# Designing a minibinder for an MGMT family protein

The target is an MGMT family protein from Balneatrix alpica.

Target sequence: MLSTAQKSQRLTLVLQQLPRGHITSYGQLARLAGLGRQARWVGRWMGQQPASAGLPWYRVLRSGGQLPFPLSSSAGQAFAQPLQEEGVIVQGSGVNWQRFAWLKDHQEEEAWLLWARHALGIDWN

Starting binder sequence: PSFLEIITDFADYVMSRYGDRGIIAIVSGDDEDDDDDDEDDRDFFNMRMFLKNLFARHGYSDEFLREQLRGLSASEIIDRLREIARSR

Backbone model:
Amino acid sequence: MLSTAQKSQRLTLVLQQLPRGHITSYGQLARLAGLGRQARWVGRWMGQQPASAGLPWYRVLRSGGQLPFPLSSSAGQAFAQPLQEEGVIVQGSGVNWQRFAWLKDHQEEEAWLLWARHALGIDWN
Amino acid sequence: PSFLEIITDFADYVMSRYGDRGIIAIVSGDDEDDDDDDEDDRDFFNMRMFLKNLFARHGYSDEFLREQLRGLSASEIIDRLREIARSR
């Protein structure tokens, strides 16, 4: 049984590994943090983090790489700006997952978890 | 675009798509223990982080924002956010 503090620590550690210029999804983060299908919990947790924490929240999108606002809007342009500063191409309201995803599929996720176990001491059992 | 323009567009978008409930959910952080994995809910997480970080970039802490918006209706929240943005 994982406490809220344990889940938070896992997510913080995984997010520290999310590289500049790449995106992930709430579902992918849940899987990488050993939280199974708890994508909604991950999103709620992230929304509770203070702005001063400096988390790369803008790299975490819903599945398919979709932004919450279209680039045709001022909000969309402002949302996309930090992604664009990192070299991510945003078109309409989306990011090309295949090109910019941190880990493209389940096979890459498993390879990363194996690496993280060895390199970072991460063992989600 | 200016801070006020961004806030106005954010509010218009959220109101037109999600209504008052959307504004409340984004600002309050949605305290509901609800198992529905709706794509709209995921948008709310991004929108909330966007709003908090936008205000932080303009010098307003999470706590200041929370206190300014405590207990307000959706329309009052929008007015207050725009008032803060206009003062910059």
């Amino acid at each position: 049984m994982l406490s809220t503090a344990q889940k938070s620590q896992r997510l913080t550690l995984v997010l520290q590994q999310l590289p500049r210029g790449h995106i992930t999804s709430y579902g992918q983060l849940a899987r990488l943090a050993g939280l199974g299908r708890q994508a909604r919990w991950v999103g709620r947790w992230m929304g509770q983090q203070p702005a001063s924490a400096g988390l790369p929240w803008y790299r975490v999108l819903r599945s398919g790489g979709q932004l919450p606002f279209p680039l045709s809007s001022s909000a969309g342009q402002a949302f996309a700006q930090p992604l664009q500063e990192e070299g991510v191409i945003v078109q309409g309201s989306g990011v090309n997952w295949q090109r910019f995803a941190w880990l493209k599929d389940h096979q890459e996720e498993e390879a990363w978890l194996l690496w993280a176990r060895h390199a970072l001491g991460i063992d989600w059992n | 675009p200016s801070f006020l323009e961004i806030i106005t567009d954010f509010a218009d978008y959220v109101m037109s798509r999600y209504g008052d409930r959307g504004i409340i959910a984004i600002v309050s952080g949605d305290d509901e223990d609800d198992d529905d994995d709706d794509e709209d809910d995921r948008d709310f997480f991004n929108m909330r982080m966007f709003l908090k970080n936008l205000f932080a970039r303009h010098g307003y802490s999470d706590e200041f924002l929370r206190e300014q918006l405590r207990g307000l209706s959706a329309s009052e929240i929008i007015d207050r956010l725009r008032e803060i943005a206009r003062s910059r």

All structures here are predicted, and every verdict on binding is computed from them rather than measured.

## 1. Do E5D, E39S, R42L and D43E make the association less stable?

No, predicted stability is about the same. In the binder's third helix, Glu43 preserves the salt bridge that Asp43 makes with target Arg62, and Leu42 adds contact with target Tyr26. Binder positions 5 and 39 only graze the target, before and after. The starting design remains the parent sequence.

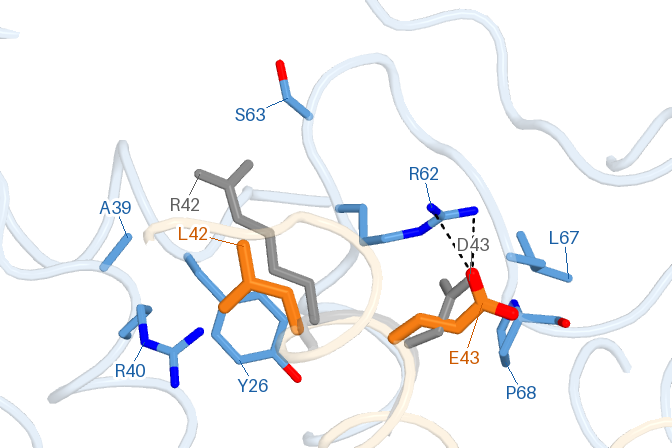
R42L and D43E near target Tyr26, Arg62 and Pro68, with old side chains in gray, new ones in orange and target residues in blue. The close-ups each come from a single predicted structure, whose polar contacts are dashed; the discussion ignores those that don't recur across predictions.

## 2. What do E32Q, E39Q, R42L and R48L mean for target engagement?

Probably no change, according to the prediction. Binder Leu42 again reaches target Tyr26, but backbone hydrogen bonds from binder position 32 to target Arg44 and from binder Arg48 to target Gly47 disappear. Neither bond looks essential. The parent sequence stays.

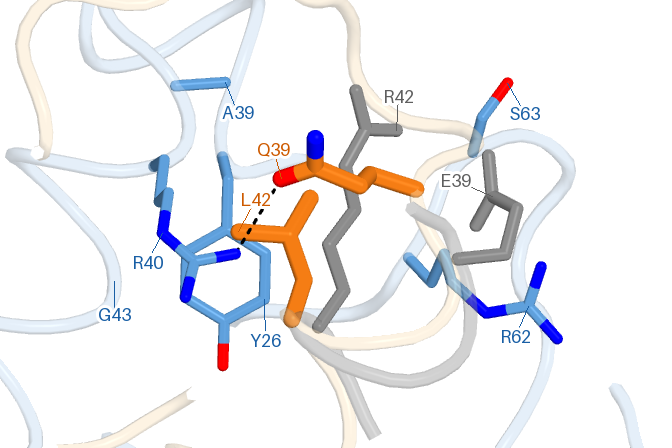
R42L and E39Q near target Tyr26, Arg40 and Arg62.

## 3. Do R48S and N53I reduce affinity for the target?

Yes, predicted affinity falls sharply, and the variant is dropped. Binder Asn53 rests against target Ala51 and Trp57 and hydrogen-bonds to the tryptophan. Isoleucine keeps the packing, but its side chain cannot make that bond. Ser48 also loses the bond to target Gly47, yet the previous variant tolerates that loss, making N53I the likelier cause.

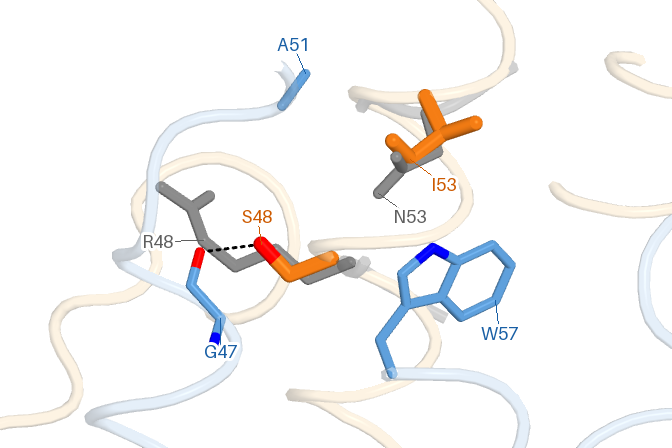
N53I and R48S beside target Gly47, Ala51 and Trp57.

## 4. Do R42D and F45I destabilize the complex?

No, the modelled association becomes more stable. Binder Ile45 retains contact with target Tyr26 and Gly43, while trading the phenylalanine's contacts with target Arg40 and Arg44 for Met46 and Gly47. Binder Asp42 touches target Tyr26 and puts a negative charge beside target Arg62, where there was a positive one.

A better fit and friendlier electrostatics could both contribute. This variant becomes the parent sequence.

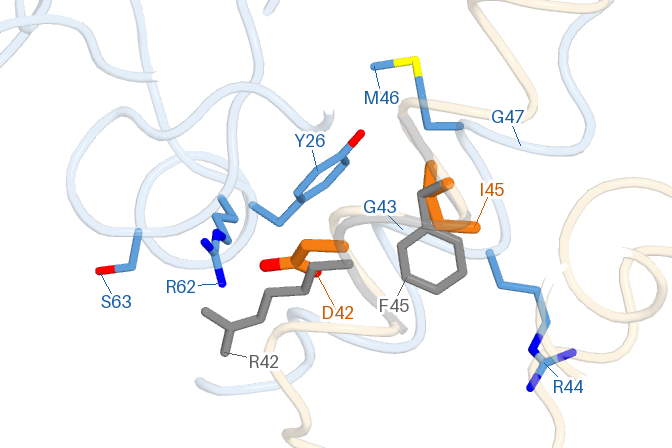
F45I and R42D near target Tyr26, Met46, Gly47 and Arg62.

## 5. How do E32K and D34H affect engagement?

Predicted engagement is essentially unchanged. Both positions lie in the binder's acidic loop and make no lasting target contact in either version, which may explain why even a charge reversal is tolerated. Neither replacement is kept.

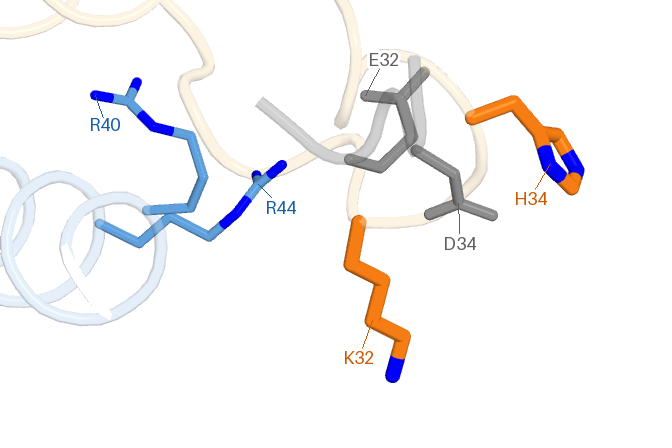
E32K and D34H, shown with target Arg40 and Arg44.

## 6. Do E5S and F50D lower affinity?

Yes, predicted affinity drops steeply, and the binder has no reliable placement. In the parent sequence, Phe50 nestles among target Trp57, Phe69, Ala75, Ala78 and Phe79. Burying a charged aspartate in this hydrophobic pocket is probably costly, although replacing binder Glu5, which hydrogen-bonds to target Ser74, could contribute. The variant is discarded.

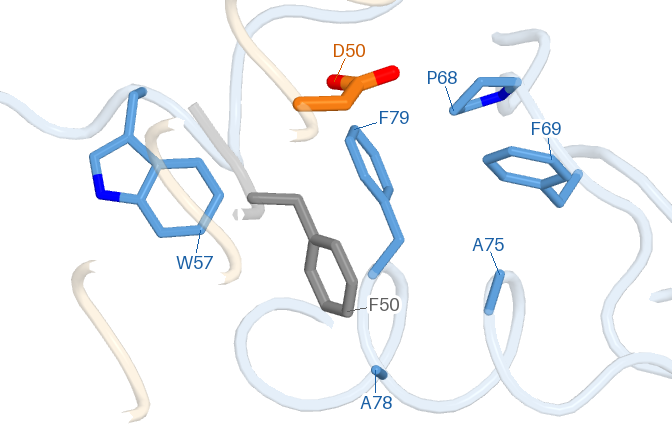
F50D among target Trp57, Phe69, Ala75, Ala78 and Phe79.

## 7. Do T8K and E32D make the association less stable?

No, computed stability holds level. Binder position 8 in the first helix and position 32 in the loop have no persistent target contacts with either side chain. The parent sequence is retained.

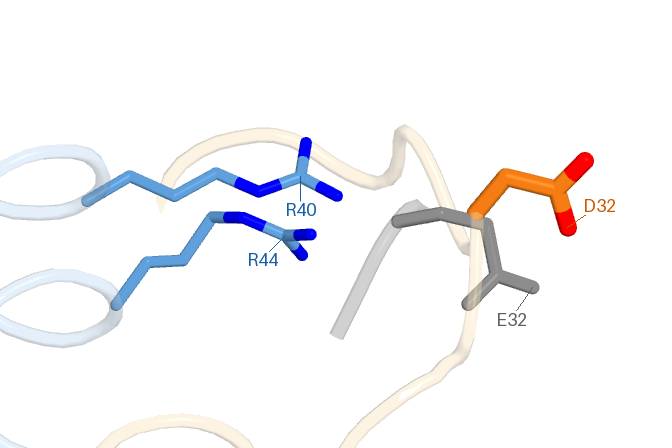
E32D, shown with target Arg40 and Arg44.

## 8. What follows for engagement from D9Q, Y13H, E32D and F50R?

Engagement is predicted to be much weaker. The binder shifts, and its Arg50 touches target Trp57 and Phe79 but loses Phe69, Ala75 and Ala78. Binder His13 also gives up the tyrosine's contact with target Pro70, while Gln9 still bonds to the target backbone. The pocket seems to suit a positive charge no better than a negative one, though the other replacements may share the blame. None is kept.

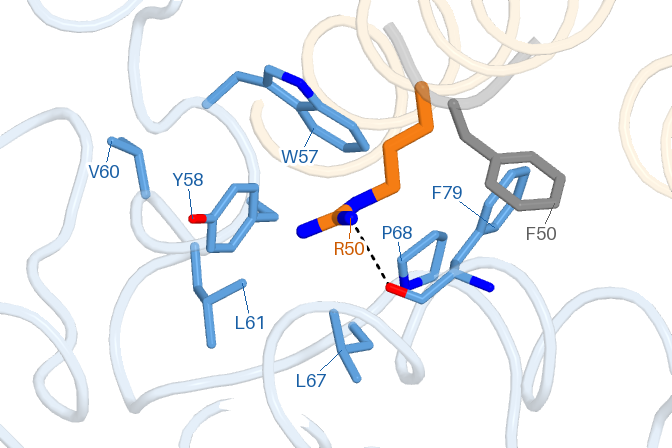
F50R near target Trp57, Pro68 and Phe79.

## 9. Do E39R, R48F, F50E and N53I reduce affinity?

Yes, expected affinity is far lower, and no dependable binding arrangement emerges. The variant puts a charge in place of the binder's pocket-filling Phe50 and removes the Asn53 side chain that bonds to target Trp57. Either could plausibly do the damage, and the parent sequence stands.

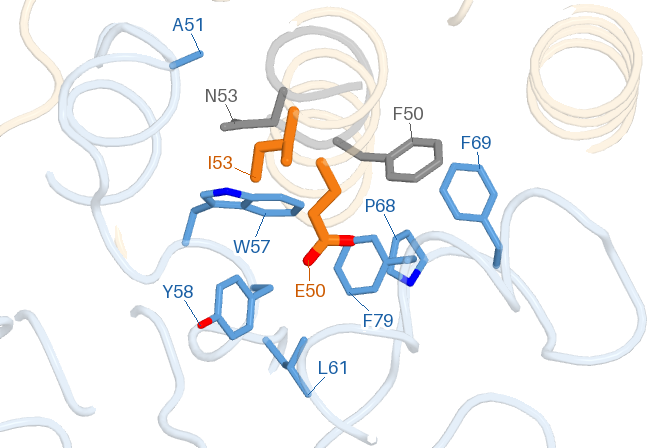
F50E and N53I laid onto the parent sequence's pose, near target Ala51, Trp57, Phe69 and Phe79.

## 10. Do D36V, D41F, N46S and M47A destabilize the complex?

No, the predicted association becomes more stable. Binder Phe41 exchanges a salt bridge with target Arg40 for packing against Arg40, Gly43 and Arg44, a sensible match because aromatic rings lie well against arginine. In the loop, binder Val36 gains a backbone hydrogen bond to target Arg40.

The smaller binder Ser46 preserves the asparagine's hydrogen bonds to target Tyr26 and the Val60 backbone, and Ala47 still touches target Phe69 while losing Pro68. No replacement can be credited alone, and all four enter the new parent sequence.

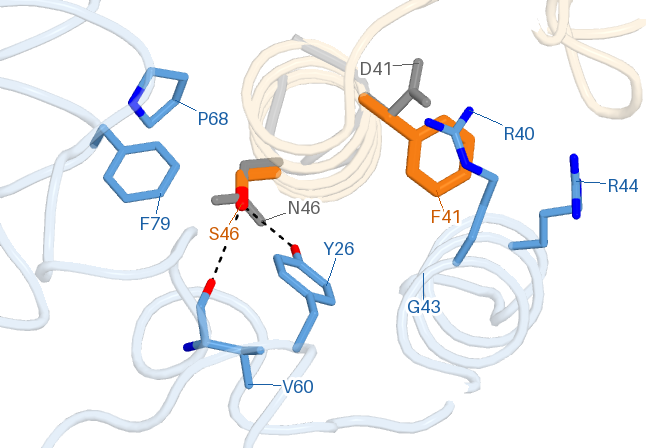
N46S and D41F near target Tyr26, Arg40, Arg44 and Val60.

## 11. How do P1V, I6V, D43S and S46D affect engagement?

Modelled engagement is much weaker. Binder Asp46 gains a salt bridge with target Arg62 but loses the hydrogen bonds to target Tyr26 and Val60. Unlike serine or asparagine, a charged aspartate cannot donate a bond to a backbone carbonyl, which may be the problem. Binder Ser43 also forfeits the salt bridge to target Arg62, while the two valines largely preserve the old contacts. The variant is set aside.

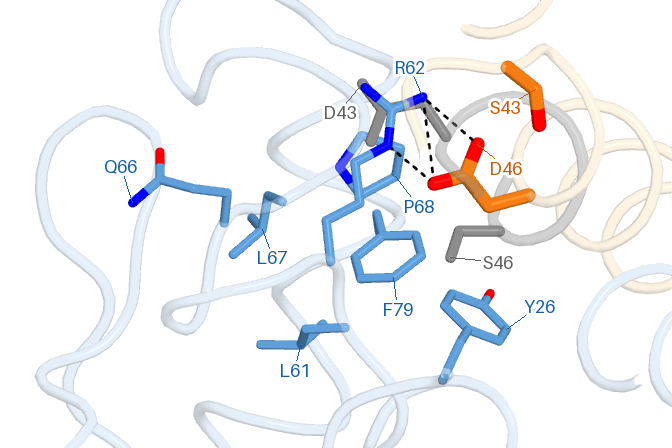
S46D and D43S near target Tyr26, Arg62, Pro68 and Phe79.

## 12. Do D9S, D33V, E39D and K52R lower affinity?

No, predicted affinity seems steady. Binder Arg52 makes the same bonds as lysine to the backbone of target Gly47 and Gln49. Binder Asp39 keeps the salt bridge that Glu39 now makes with target Arg62, and Ser9 still bonds to the backbone of target Ser74. With these roles preserved but no clear gain, the parent sequence stays.

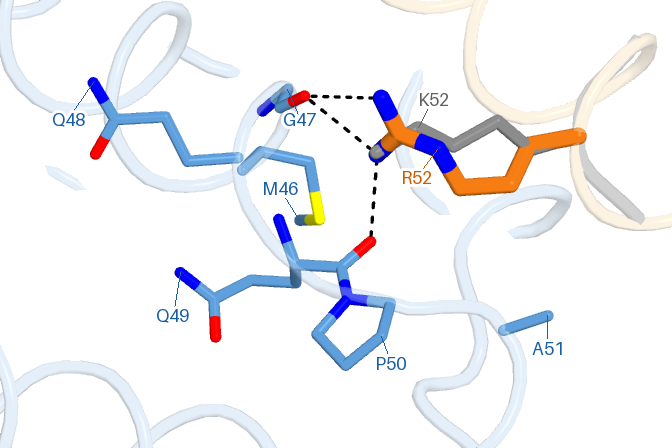
K52R beside target Gly47, Gln49 and Pro50.

## 13. Do E5D, V14I, N53R and D62T make the association less stable?

Yes, it is predicted to be far less stable. Binder Arg53 still touches target Trp57 but loses the hydrogen bond, as isoleucine does. In the binder's fourth helix, Thr62 abandons the aspartate's contact with target Pro50 and its bond to the Ala51 backbone. Binder positions 5 and 14 remain marginal, so the losses around target Ala51 and Trp57 are the likely explanation. Nothing carries forward.

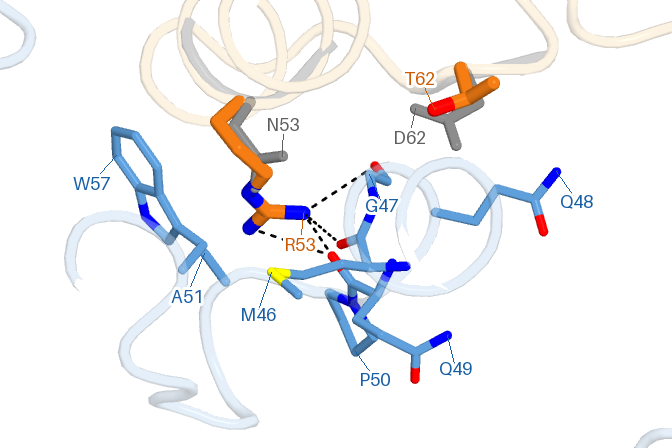
N53R and D62T near target Pro50, Ala51 and Trp57, with the old binder laid onto the new pose.

## 14. What do E39D and F44L mean for engagement?

Probably no change in modelled engagement. The shorter acid at binder position 39 still pairs with target Arg62. Binder position 44 sits in the main contact helix, but neither phenylalanine nor leucine holds a contact there. The parent sequence remains.

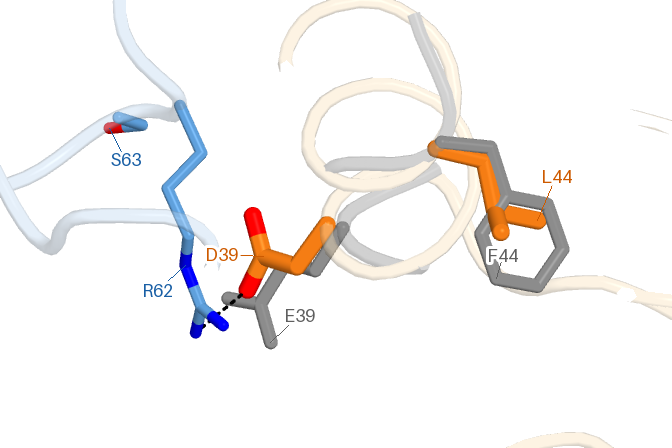
E39D and F44L, shown with target Arg62 and Ser63.

## 15. Do E39D, D42Y, S46N and E83A reduce affinity?

No, computed affinity is about the same. Binder Asn46 makes the same hydrogen bonds as serine, and position 83 stays clear of the target. Binder Tyr42 adds packing and bonds to the backbone of target Ala39 and Arg40. The contacts do not explain why this brings no gain, and the variant is not adopted.

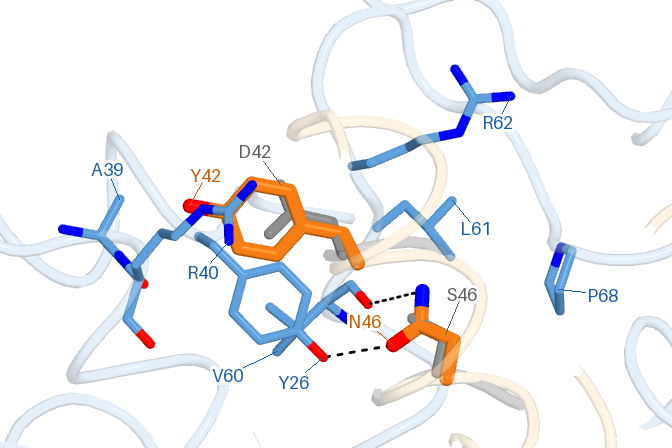
S46N and D42Y near target Tyr26, Ala39, Arg40 and Val60.

## 16. Do D31N and E39D destabilize the complex?

No, predicted stability is similar. Binder loop position 31 has no regular target partner, charged or neutral, and Asp39 maintains the salt bridge to target Arg62. The parent sequence is unchanged.

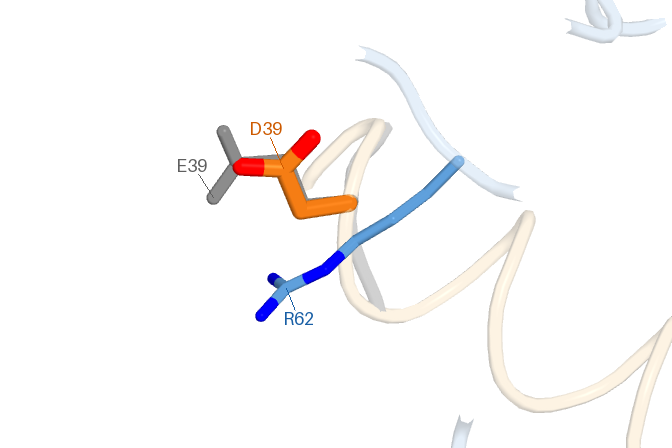
E39D beside target Arg62.

## 17. How do E39D and R57E affect engagement?

Engagement is expected to stay about the same. The charge reversal at binder position 57 involves no sustained target contact, and Asp39 again stands in for glutamate at target Arg62. Neither replacement is kept.

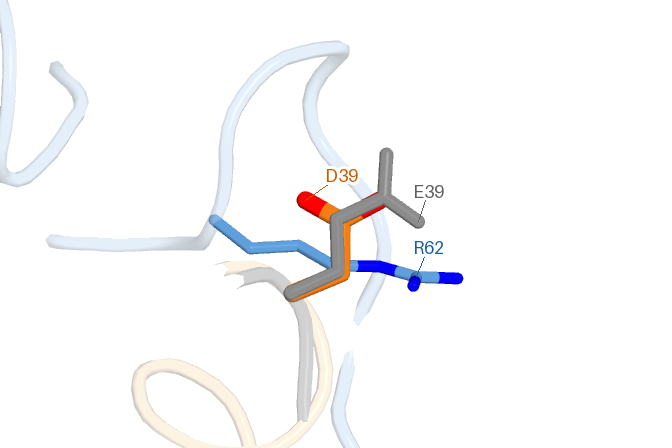
E39D next to target Arg62.

## What this target wants from a binder

The best predicted design is variant 10, which carries D36V, D41F, R42D, F45I, N46S and M47A relative to the start.

Final binder sequence: PSFLEIITDFADYVMSRYGDRGIIAIVSGDDEDDDVDDEDFDDFISARMFLKNLFARHGYSDEFLREQLRGLSASEIIDRLREIARSR

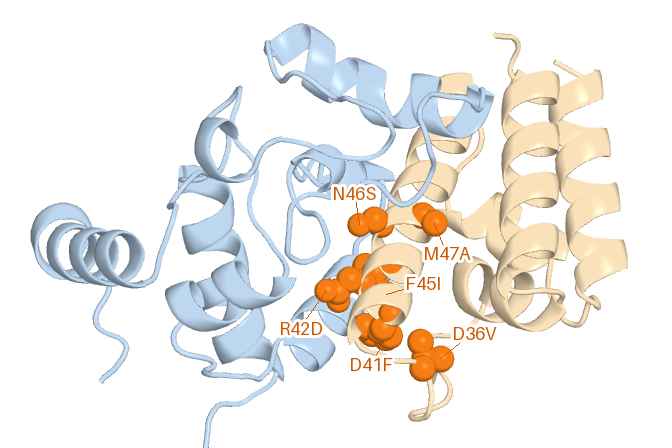
The final complex, with the target in pale blue, the binder in pale orange and side chains that differ from the start as orange spheres.

The predictions favor an interface built on the binder's third helix, with Phe50 in the hydrophobic pocket formed by target Trp57, Phe69 and Phe79. Binder Phe10 and Tyr13 also cover target Phe69, and Met49 lies against target Trp57. Binder Ile45 near target Tyr26 and Phe41 against target Arg40 and Arg44 each arrive in an improved variant, though neither is tested alone.

The favored polar contacts are specific. Binder position 46 suits a neutral hydrogen-bonding residue, serine or asparagine, facing target Tyr26 and Val60. Binder Asn53 bonds to target Trp57, with binder Asp62 supporting the neighboring target loop. Either acid serves at binder positions 39 and 43 opposite target Arg62, and either lysine or arginine serves at binder position 52.

The predictions argue against a charge at binder position 50, losing Asn53, or combining Asp46 with removal of the acid at 43, although each of these comes alongside other replacements. Changes at binder positions without steady contacts, such as 8, 31, 44 and 57, offer little predicted benefit.